# Fitting a nanobody to a copper-binding four-helix bundle

The target is a bacterial copper-binding protein that folds into a bundle of four helices. The binding site lies mostly along helical surface, where small alanines and other nonpolar side chains sit among polar and charged ones, many of them aspartates.

Target sequence: MENTVECIEACVECAQACTACADACLSDDAVAELTKCIRANADCADVCDTARVLSRHTGYDANLTRSVLEACAQACKSCGDECDRHGGMHDHCRICAEACRRCEQACRDLISSLG

Starting nanobody (VHH): QWQLVESGGGLVQAGGSLRLSCTASGFTVSKSSLGWYRQTAGNEREWVAFIYATGGTVYADSVEGRFTISRDNAKNTVYLQMNSLKPEDTAVYYCAALADYDGSGRYKRYWGQGTPVTVSS

The two are predicted to dock like this:
């Protein structure tokens, strides 16, 4: 199903972007101001990984998959919001926020298709 | 089996240039996100640059404007072009890929073995 493929791809990109963003934040001279961003990125990457794995199995336990996708959409929203606070000064935050927005929408679209 | 092999390091005078290569086997760089990191003795690895699977690039402040990360999909290789090198750039440079090579469902950093770069004043 197209929504399944899109969600898997978006989760892959988002997890990678969040991991890269956390690394870049940790290397930033202003790291003390980025601690919330680092945590949000780490949490989002973990949830996106779980959502990616479960999206390949939507036919077996739709209730579990829906619950994880809803958590993923929320994690992507929270991480995107936090990254947007820093995106004007940090390209890695801007790119991460874009990946989070795509992934949030892909999760919501797949949830809708689970009926 | 996967592998990342860095090459292109060496000794260069300040102001000079080097191009590092990171060649992948066992996976496709066009579908992966890869980055360059560097490490000096006694310190943690420091992020330098990242290229996303979608092609976007980002750089640490200390190298932006001097370093360029790029990808050649036909050669399954990621490059780091390092211009205007400074003694502060002296380090062992590592390529890393974010992948799920062990099948655990978790994306992890998978490292090459490193290529040393020395910038003399």
């Amino acid at each position: 199903m197209e929504n399944t493929v899109e969600c898997i791809e978006a989760c892959v990109e988002c997890a990678q972007a969040c991991t890269a963003c956390a690394d870049a934040c940790l290397s930033d001279d202003a790291v003390a101001e980025l601690t919330k961003c680092i945590r949000a990125n780490a949490d989002c990457a973990d949830v996106c990984d779980t959502a990616r794995v479960l999206s390949r199995h939507t036919g077996y336990d739709a209730n579990l998959t829906r619950s994880v996708l809803e958590a993923c959409a929320q994690a992507c929203k929270s991480c995107g919001d936090e990254c947007d606070r820093h995106g004007g000064m940090h390209d890695h935050c801007r790119i991460c926020a874009e990946a989070c927005r795509r992934c949030e929408q892909a999760c919501r679209d797949l949830i809708s298709s689970l009926g | 089996q996967w592998q990342l092999v860095e090459s292109g390091g060496g000794l260069v005078q300040a102001g000079g240039s080097l191009r590092l290569s990171c060649t992948a086997s066992g996976f496709t760089v066009s579908k992966s996100s890869l980055g360059w990191y560097r490490q000096t003795a006694g310190n943690e690895r420091e992020w330098v640059a990242f290229i996303y699977a979608t092609g976007g690039t980002v750089y640490a402040d200390s190298v932006e404007g001097r370093f360029t990360i790029s990808r050649d999909n036909a050669k399954n290789t990621v490059y780091l072009q390092m211009n205007s090198l400074k003694p502060e750039d002296t380090a062992v440079y590592y390529c890393a890929a974010l992948a799920d090579y062990d099948g655990s469902g978790r994306y992890k950093r998978y490292w090459g073995q490193g290529t040393p770069v020395t910038v003399s004043s």

All structures and outcomes here are computed predictions, and none of these binders has been made or assayed. Residues are numbered sequentially along each chain, without an antibody numbering scheme.

In the starting model, the binder's W47, F50 and Y52 cover target alanines A24, A20 and A17, while its Y37 and R109 hold target D23. The binder's CDR3 loop also reaches target D49 and R52. Each candidate is built from the best design so far, called the reference, and compared with it.

## 1. What does K31T/T54R do at the rim of the interface?

Binder K31, in CDR1, only brushes target Q16, and binder T54, in CDR2, grazes target E13.

Result: The candidate ranks lower, and the starting design remains the reference. An arginine near a glutamate might promise a salt bridge, but no reliable binding pose emerges, and neither replacement can be blamed alone.

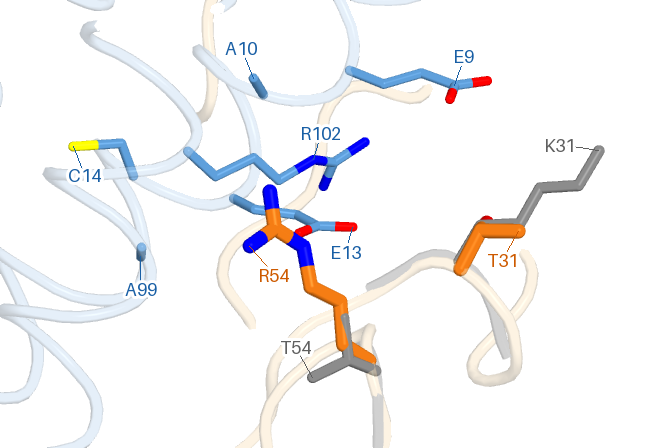
K31T/T54R is overlaid on the reference pose near target E9, E13 and R102, with old side chains gray, new ones orange and target residues blue. Only one of the repeated predictions is pictured each time, with dashes for its possible hydrogen bonds; the description keeps to bonds found in a majority of the models.

## 2. How does T57F fare in CDR2?

Binder T57 makes only glancing contact with target I95. Phenylalanine puts a large nonpolar ring in place of this small polar residue.

Result: T57F ranks lower and is dropped. The binder cannot be placed with confidence, so there are no contacts to explain the loss.

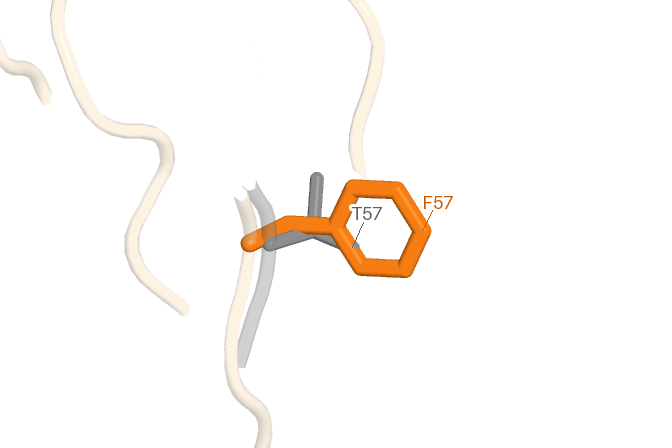
T57F is superimposed on the reference pose, with no target residue near enough to draw.

## 3. What happens with T54N?

Binder T54, at the fringe of target E13, becomes an asparagine, which is also neutral and polar.

Result: This modest replacement ranks lower, with an uncertain pose, and T54 stays. Since threonine hardly meets the target, its value may lie in shaping CDR2.

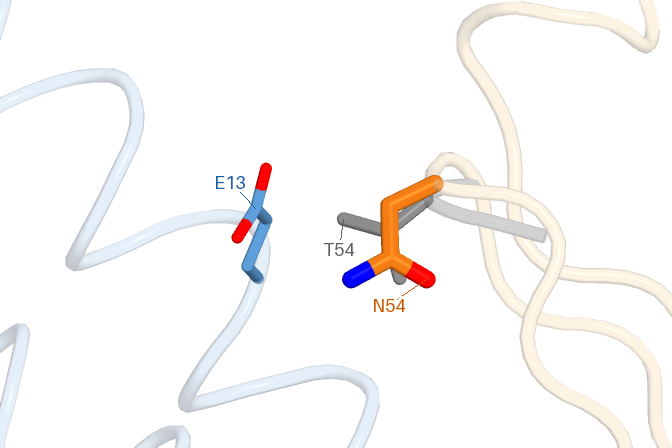
T54N is laid over the reference pose beside target E13.

## 4. What does S33L change in CDR1?

Binder S33 rests against target Q16 and hydrogen-bonds to it. Leucine is larger and has no hydroxyl.

Result: S33L ranks higher and becomes the reference. L33 gives up the hydrogen bond but lies against both Q16 and A20 of the target, while binder W47 gains contact with target H92. Covering the alanine's methyl group probably repays the loss of a polar bond.

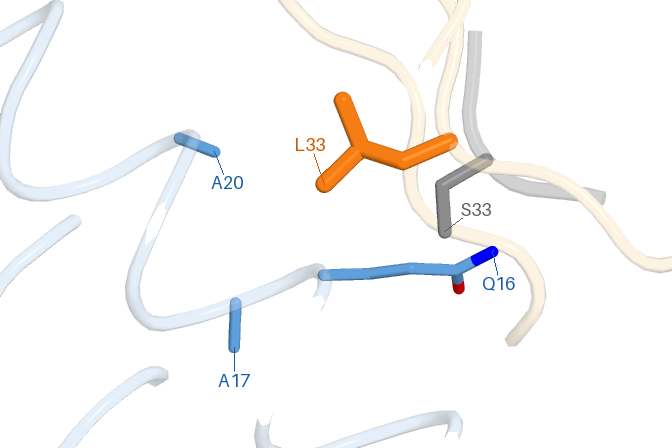
S33L is shown with target Q16, A17 and A20.

## 5. How does L33S/L98Y compare?

Binder L33, which touches target Q16 and A20, returns to serine. In CDR3, binder L98, which touches target Q16 and T19, becomes an aromatic residue.

Result: The pair ranks lower, so both leucines stay. S33 makes a backbone hydrogen bond with target Q16 but misses A20. Y98 meets target A15 and Q16 but leaves T19, and binder Y107 loses its backbone bond to target D49. Undoing S33L could explain the drop, leaving the tyrosine's own effect unclear.

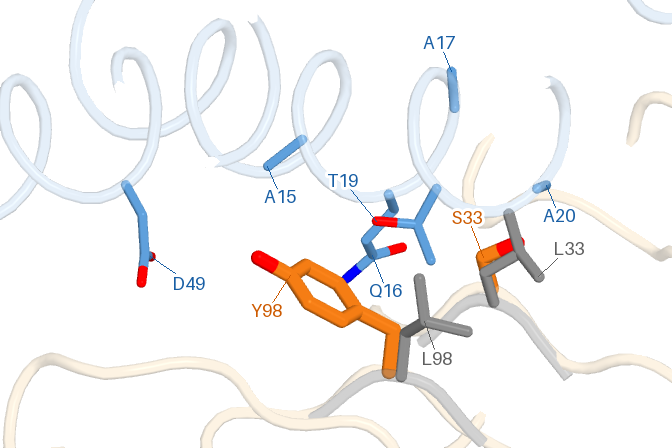
L33S/L98Y appears among target A15, Q16, T19, A20 and D49.

## 6. What is the effect of T54K?

This replacement puts a long, positive side chain where binder T54 skims the negative target E13.

Result: The candidate ranks far lower and is set aside, with no dependable pose. Lysine and neutral asparagine both fare worse than threonine, which suggests that local shape matters more here than the chance of a charge pair.

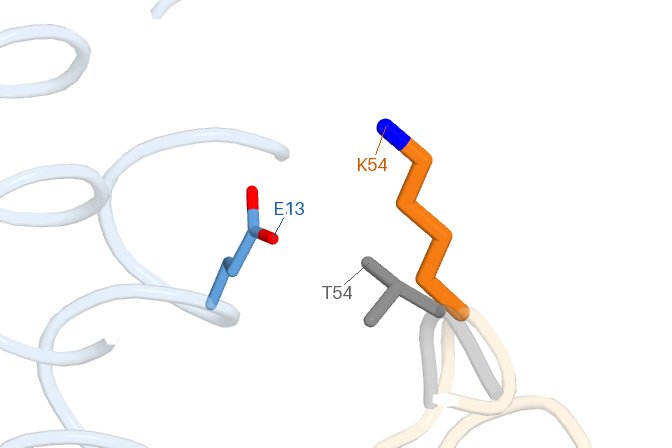
T54K is overlaid on the reference pose next to target E13.

## 7. What comes of adding a side chain with G56Q?

Binder G56, in CDR2, has no consistent contact with the target. Glutamine adds reach and restricts the backbone more than glycine does.

Result: Ranking higher, G56Q joins S33L in the reference. Q56 lies against target I95, and its methylene groups likely help bury that hydrophobic side chain.

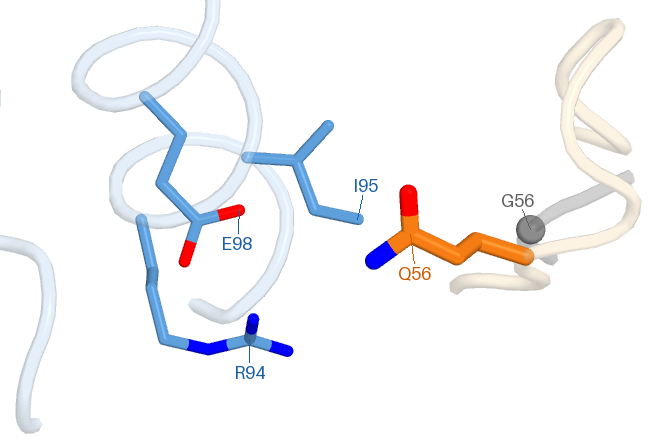
G56Q is shown with target R94, I95 and E98.

## 8. Where does K31N/R106V land?

Two positive charges leave the binder. K31 lightly touches target Q16, and R106, in CDR3, skirts target D46, D49 and R52.

Result: It ranks about the same, and the reference is unchanged. N31 still brushes Q16, and V106 grazes D49 and R52. Elsewhere, binder W47 picks up target S27, and binder E64 moves away from the like-charged target D91. Both replaced side chains seem peripheral.

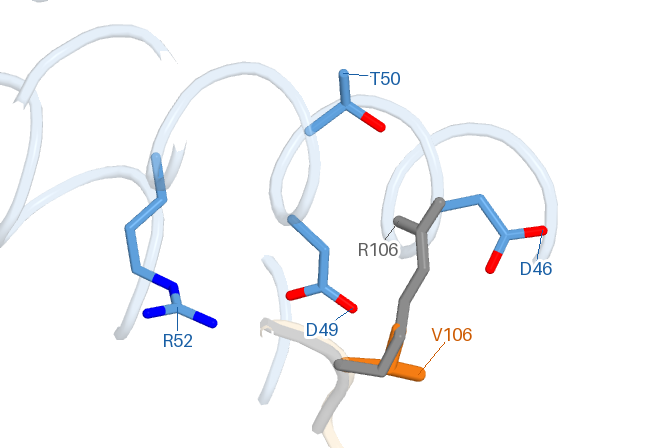
R106V is shown near target D46, D49, T50 and R52.

## 9. What does L98K/G105Q do to CDR3?

In the current reference, binder L98 sits against target T19 and A20. Binder G105 makes a backbone hydrogen bond to target R52.

Result: The pair ranks far lower, has no trustworthy pose and is discarded. Burying a lysine's charge could be costly, as could losing glycine's flexibility, but this candidate cannot separate the two.

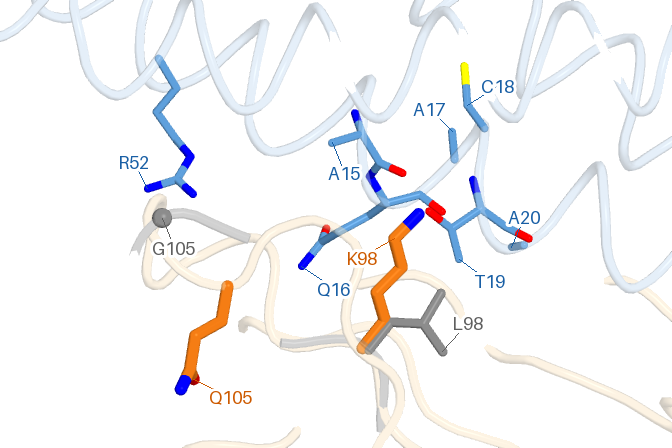
L98K/G105Q is superimposed on the reference pose near target Q16, T19, A20 and R52.

## 10. What follows from Y52F?

Binder Y52, in CDR2, leans on target A17 and I95. Phenylalanine keeps the ring and removes only the hydroxyl.

Result: Y52F ranks far lower and its placement becomes uncertain, so tyrosine stays. The hydroxyl appears to matter, although the contacts do not show why: it has no modelled hydrogen bond to the target.

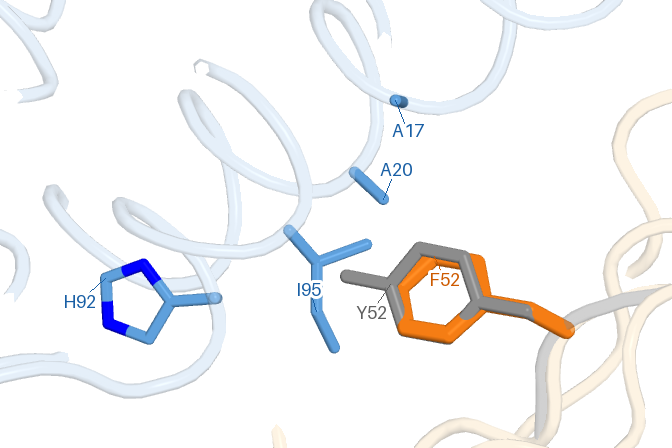
Y52F is laid over the reference pose with target A17, A20, H92 and I95.

## 11. How does CDR3 respond to R106N/Y107S?

Binder R106 only skirts target D46, D49 and R52. Binder Y107 contacts target V12, Q16 and R52 and makes a backbone hydrogen bond to D49. Both become smaller polar residues.

Result: The candidate ranks higher, and both replacements carry forward. Neither new residue keeps a steady hold on the target, and binder G105 loses its bond to R52. However, binder K108 now settles against target A45 and D46, gaining a salt bridge to D46, and binder E64 parts from target D91. The pair probably lets the loop rearrange to bring its lysine to the acidic patch.

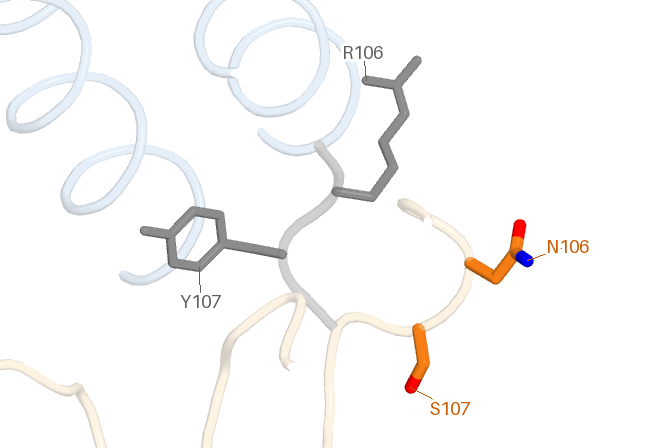
R106N/Y107S is shown with the old binder overlaid on the new pose and no target residue close enough to draw.

## 12. What difference does R109Y make?

Binder R109, in CDR3, touches target T19 and forms a salt bridge with D23. Tyrosine can donate a hydrogen bond but is uncharged.

Result: R109Y ranks lower and is not kept. Y109 contacts T19 and D23 and hydrogen-bonds to the latter, and binder L98 gains contact and a backbone bond with target Q16. Yet binder K108 lets go of target A45 and D46. The lost salt bridges likely outweigh these gains.

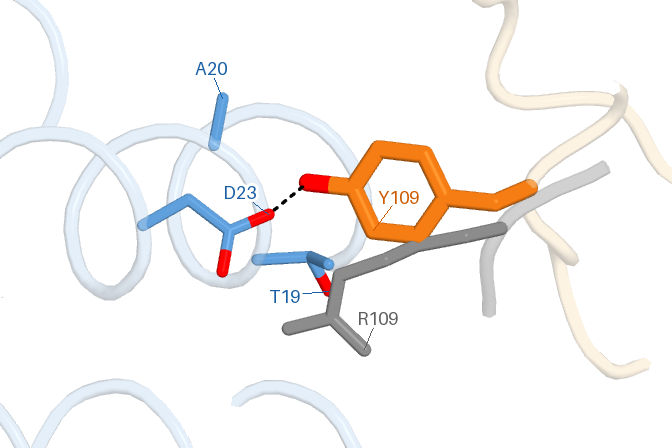
R109Y is shown with target T19, A20 and D23.

## 13. How does T54S/L98K fare?

Binder T54 now has no lasting target contact, while binder L98 still rests on target T19 and A20.

Result: This pair ranks far lower, without a reliable pose, and the reference holds. Both candidates containing L98K fall steeply, hinting that a charge is unwelcome there. Neither isolates it, though, and position 54 is sensitive too.

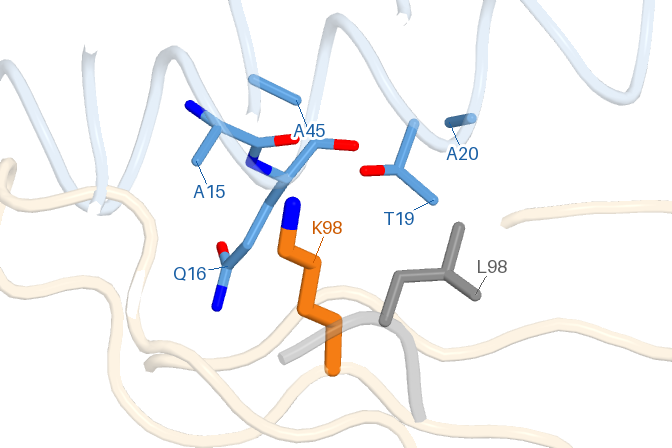
L98K is overlaid on the reference pose among target A15, Q16, T19, A20 and A45.

## 14. What happens with K108I?

Binder K108 lies against target A45 and D46 and forms salt bridges with D46 and D49. Isoleucine is shorter, branched and nonpolar.

Result: The replacement ranks lower, so lysine stays. I108 finds no stable contact, binder R109 slips off target T19, and binder E64 again approaches target D91. Either lost charge or lost reach could be responsible.

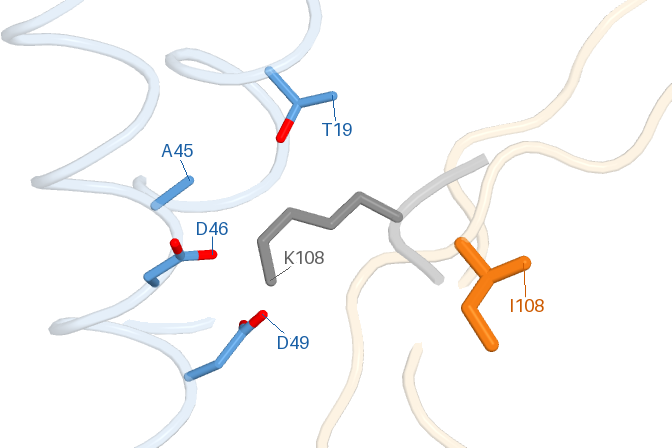
K108I is shown with target T19, A45, D46 and D49.

## 15. How does K108M compare?

Methionine is long and flexible like binder K108, but presents no charge to its partners, target D46 and D49.

Result: K108M also ranks lower and is dropped. M108 does not engage the target consistently, and binder R109 leaves target T19, although binder G105 regains its backbone bond to target R52. Together with K108I, this points to the positive charge as the useful feature.

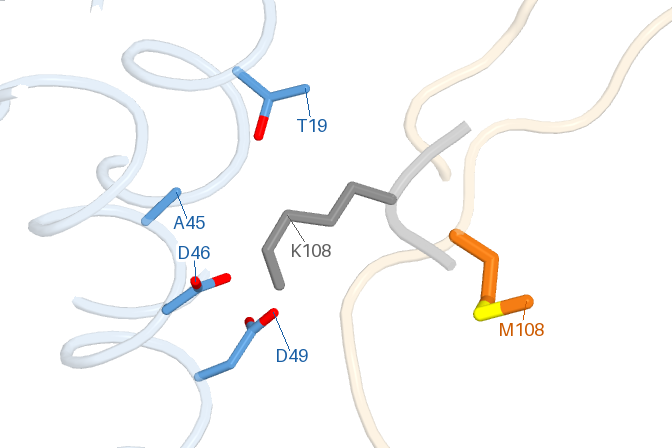
K108M appears beside target T19, A45, D46 and D49.

## 16. What does L98M/Y101D change?

Binder L98 contacts target T19 and A20, whereas binder Y101, also in CDR3, has no regular partner on the target.

Result: The pair ranks higher and becomes the reference. M98 spans target Q16, T19 and A20. D101 touches target D49 and makes backbone hydrogen bonds with D49 and R52, despite the like charges of D46 and D49 nearby. Binder L33 adds a backbone bond to target Q16, and binder D100 nestles against target R52. Closer nonpolar fit and a better anchored loop may both help, but neither replacement can take sole credit.

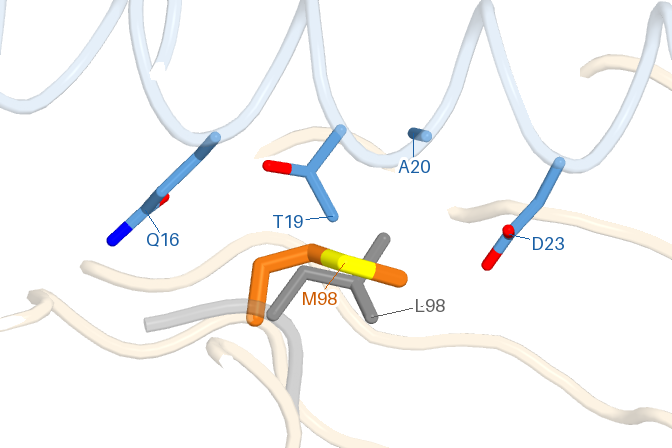
L98M is shown with target Q16, T19, A20 and D23.

## 17. What does R109Y do in this reference?

With M98 and D101 in the loop, binder R109 still touches target T19 and pairs with D23.

Result: Here R109Y ranks far lower, and arginine stays. Y109 merely grazes target T19, A20 and D23. Binder D100 and D101 lose their snug fit against target R52 and D49, respectively. New contacts from binder Y52 to target A17 and from binder G103 to target R56 apparently do not compensate. Both tests of R109Y suggest that D23 is best met by a positive charge.

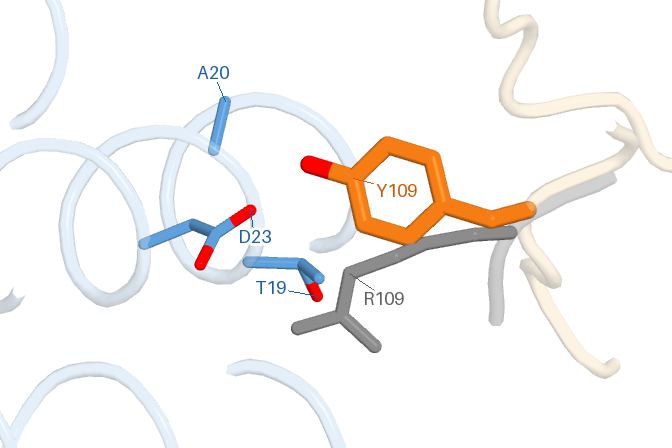
R109Y appears next to target T19, A20 and D23.

## 18. What is the effect of D100N?

Binder D100 rests against target R52 in a salt bridge, but is also near the negative target D49. Asparagine has a similar shape and no charge.

Result: D100N ranks about level with the reference and is not adopted. N100 touches target V12 and hydrogen-bonds to its backbone, as well as to Q16 and D49. Binder D101 also loses its like-charge approach to D49. New bonds and reduced repulsion plausibly balance the lost salt bridge.

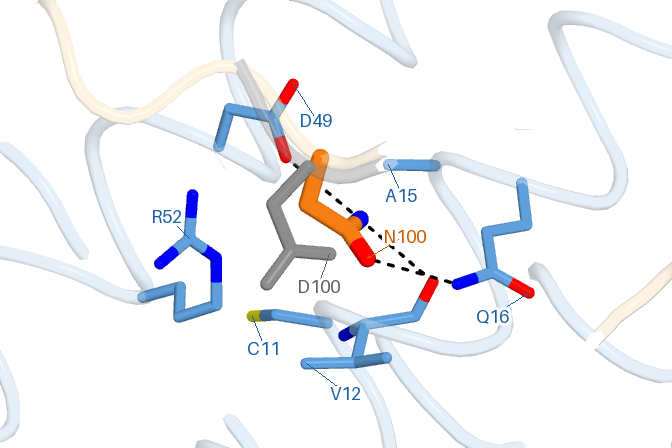
D100N is shown with target V12, Q16, D49 and R52.

## The resulting design and what this target wants

The best design is candidate 16, which carries S33L/G56Q/L98M/Y101D/R106N/Y107S. It ranks far higher than the start, and its interface is predicted with confidence.

Final sequence: QWQLVESGGGLVQAGGSLRLSCTASGFTVSKSLLGWYRQTAGNEREWVAFIYATGQTVYADSVEGRFTISRDNAKNTVYLQMNSLKPEDTAVYYCAAMADDDGSGNSKRYWGQGTPVTVSS

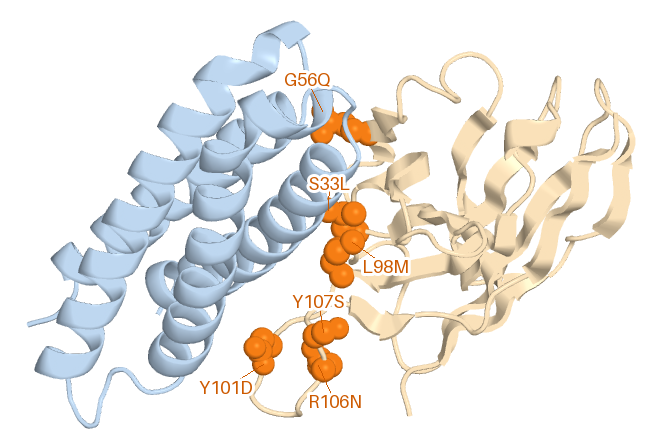
The whole final complex shows the target in pale blue and the binder in pale orange, with side chains that differ from the start as orange spheres.

The predictions favor nonpolar cover over target Q16, T19 and A20, supplied by binder L33, F50 and M98. Beside it, binder W47 and V58 meet target H92, while binder Y52, with its hydroxyl retained, and Q56 cover target I95.

They also favor positive side chains facing the target's aspartates: binder K108 for D46 and D49, and binder R109 for D23, supported by a hydrogen bond from Y37. Small polar residues at binder positions 106 and 107, tested as a pair, appear to help that arrangement. Binder D101 contributes backbone hydrogen bonds, and position 100 accepts aspartate or asparagine.

On the binder, the predictions argue against serine at 33, phenylalanine at 52 or 57, replacing T54, and removing the charge at 108 or 109. Lysine at 98 also looks unfavorable, though it appears only alongside other replacements.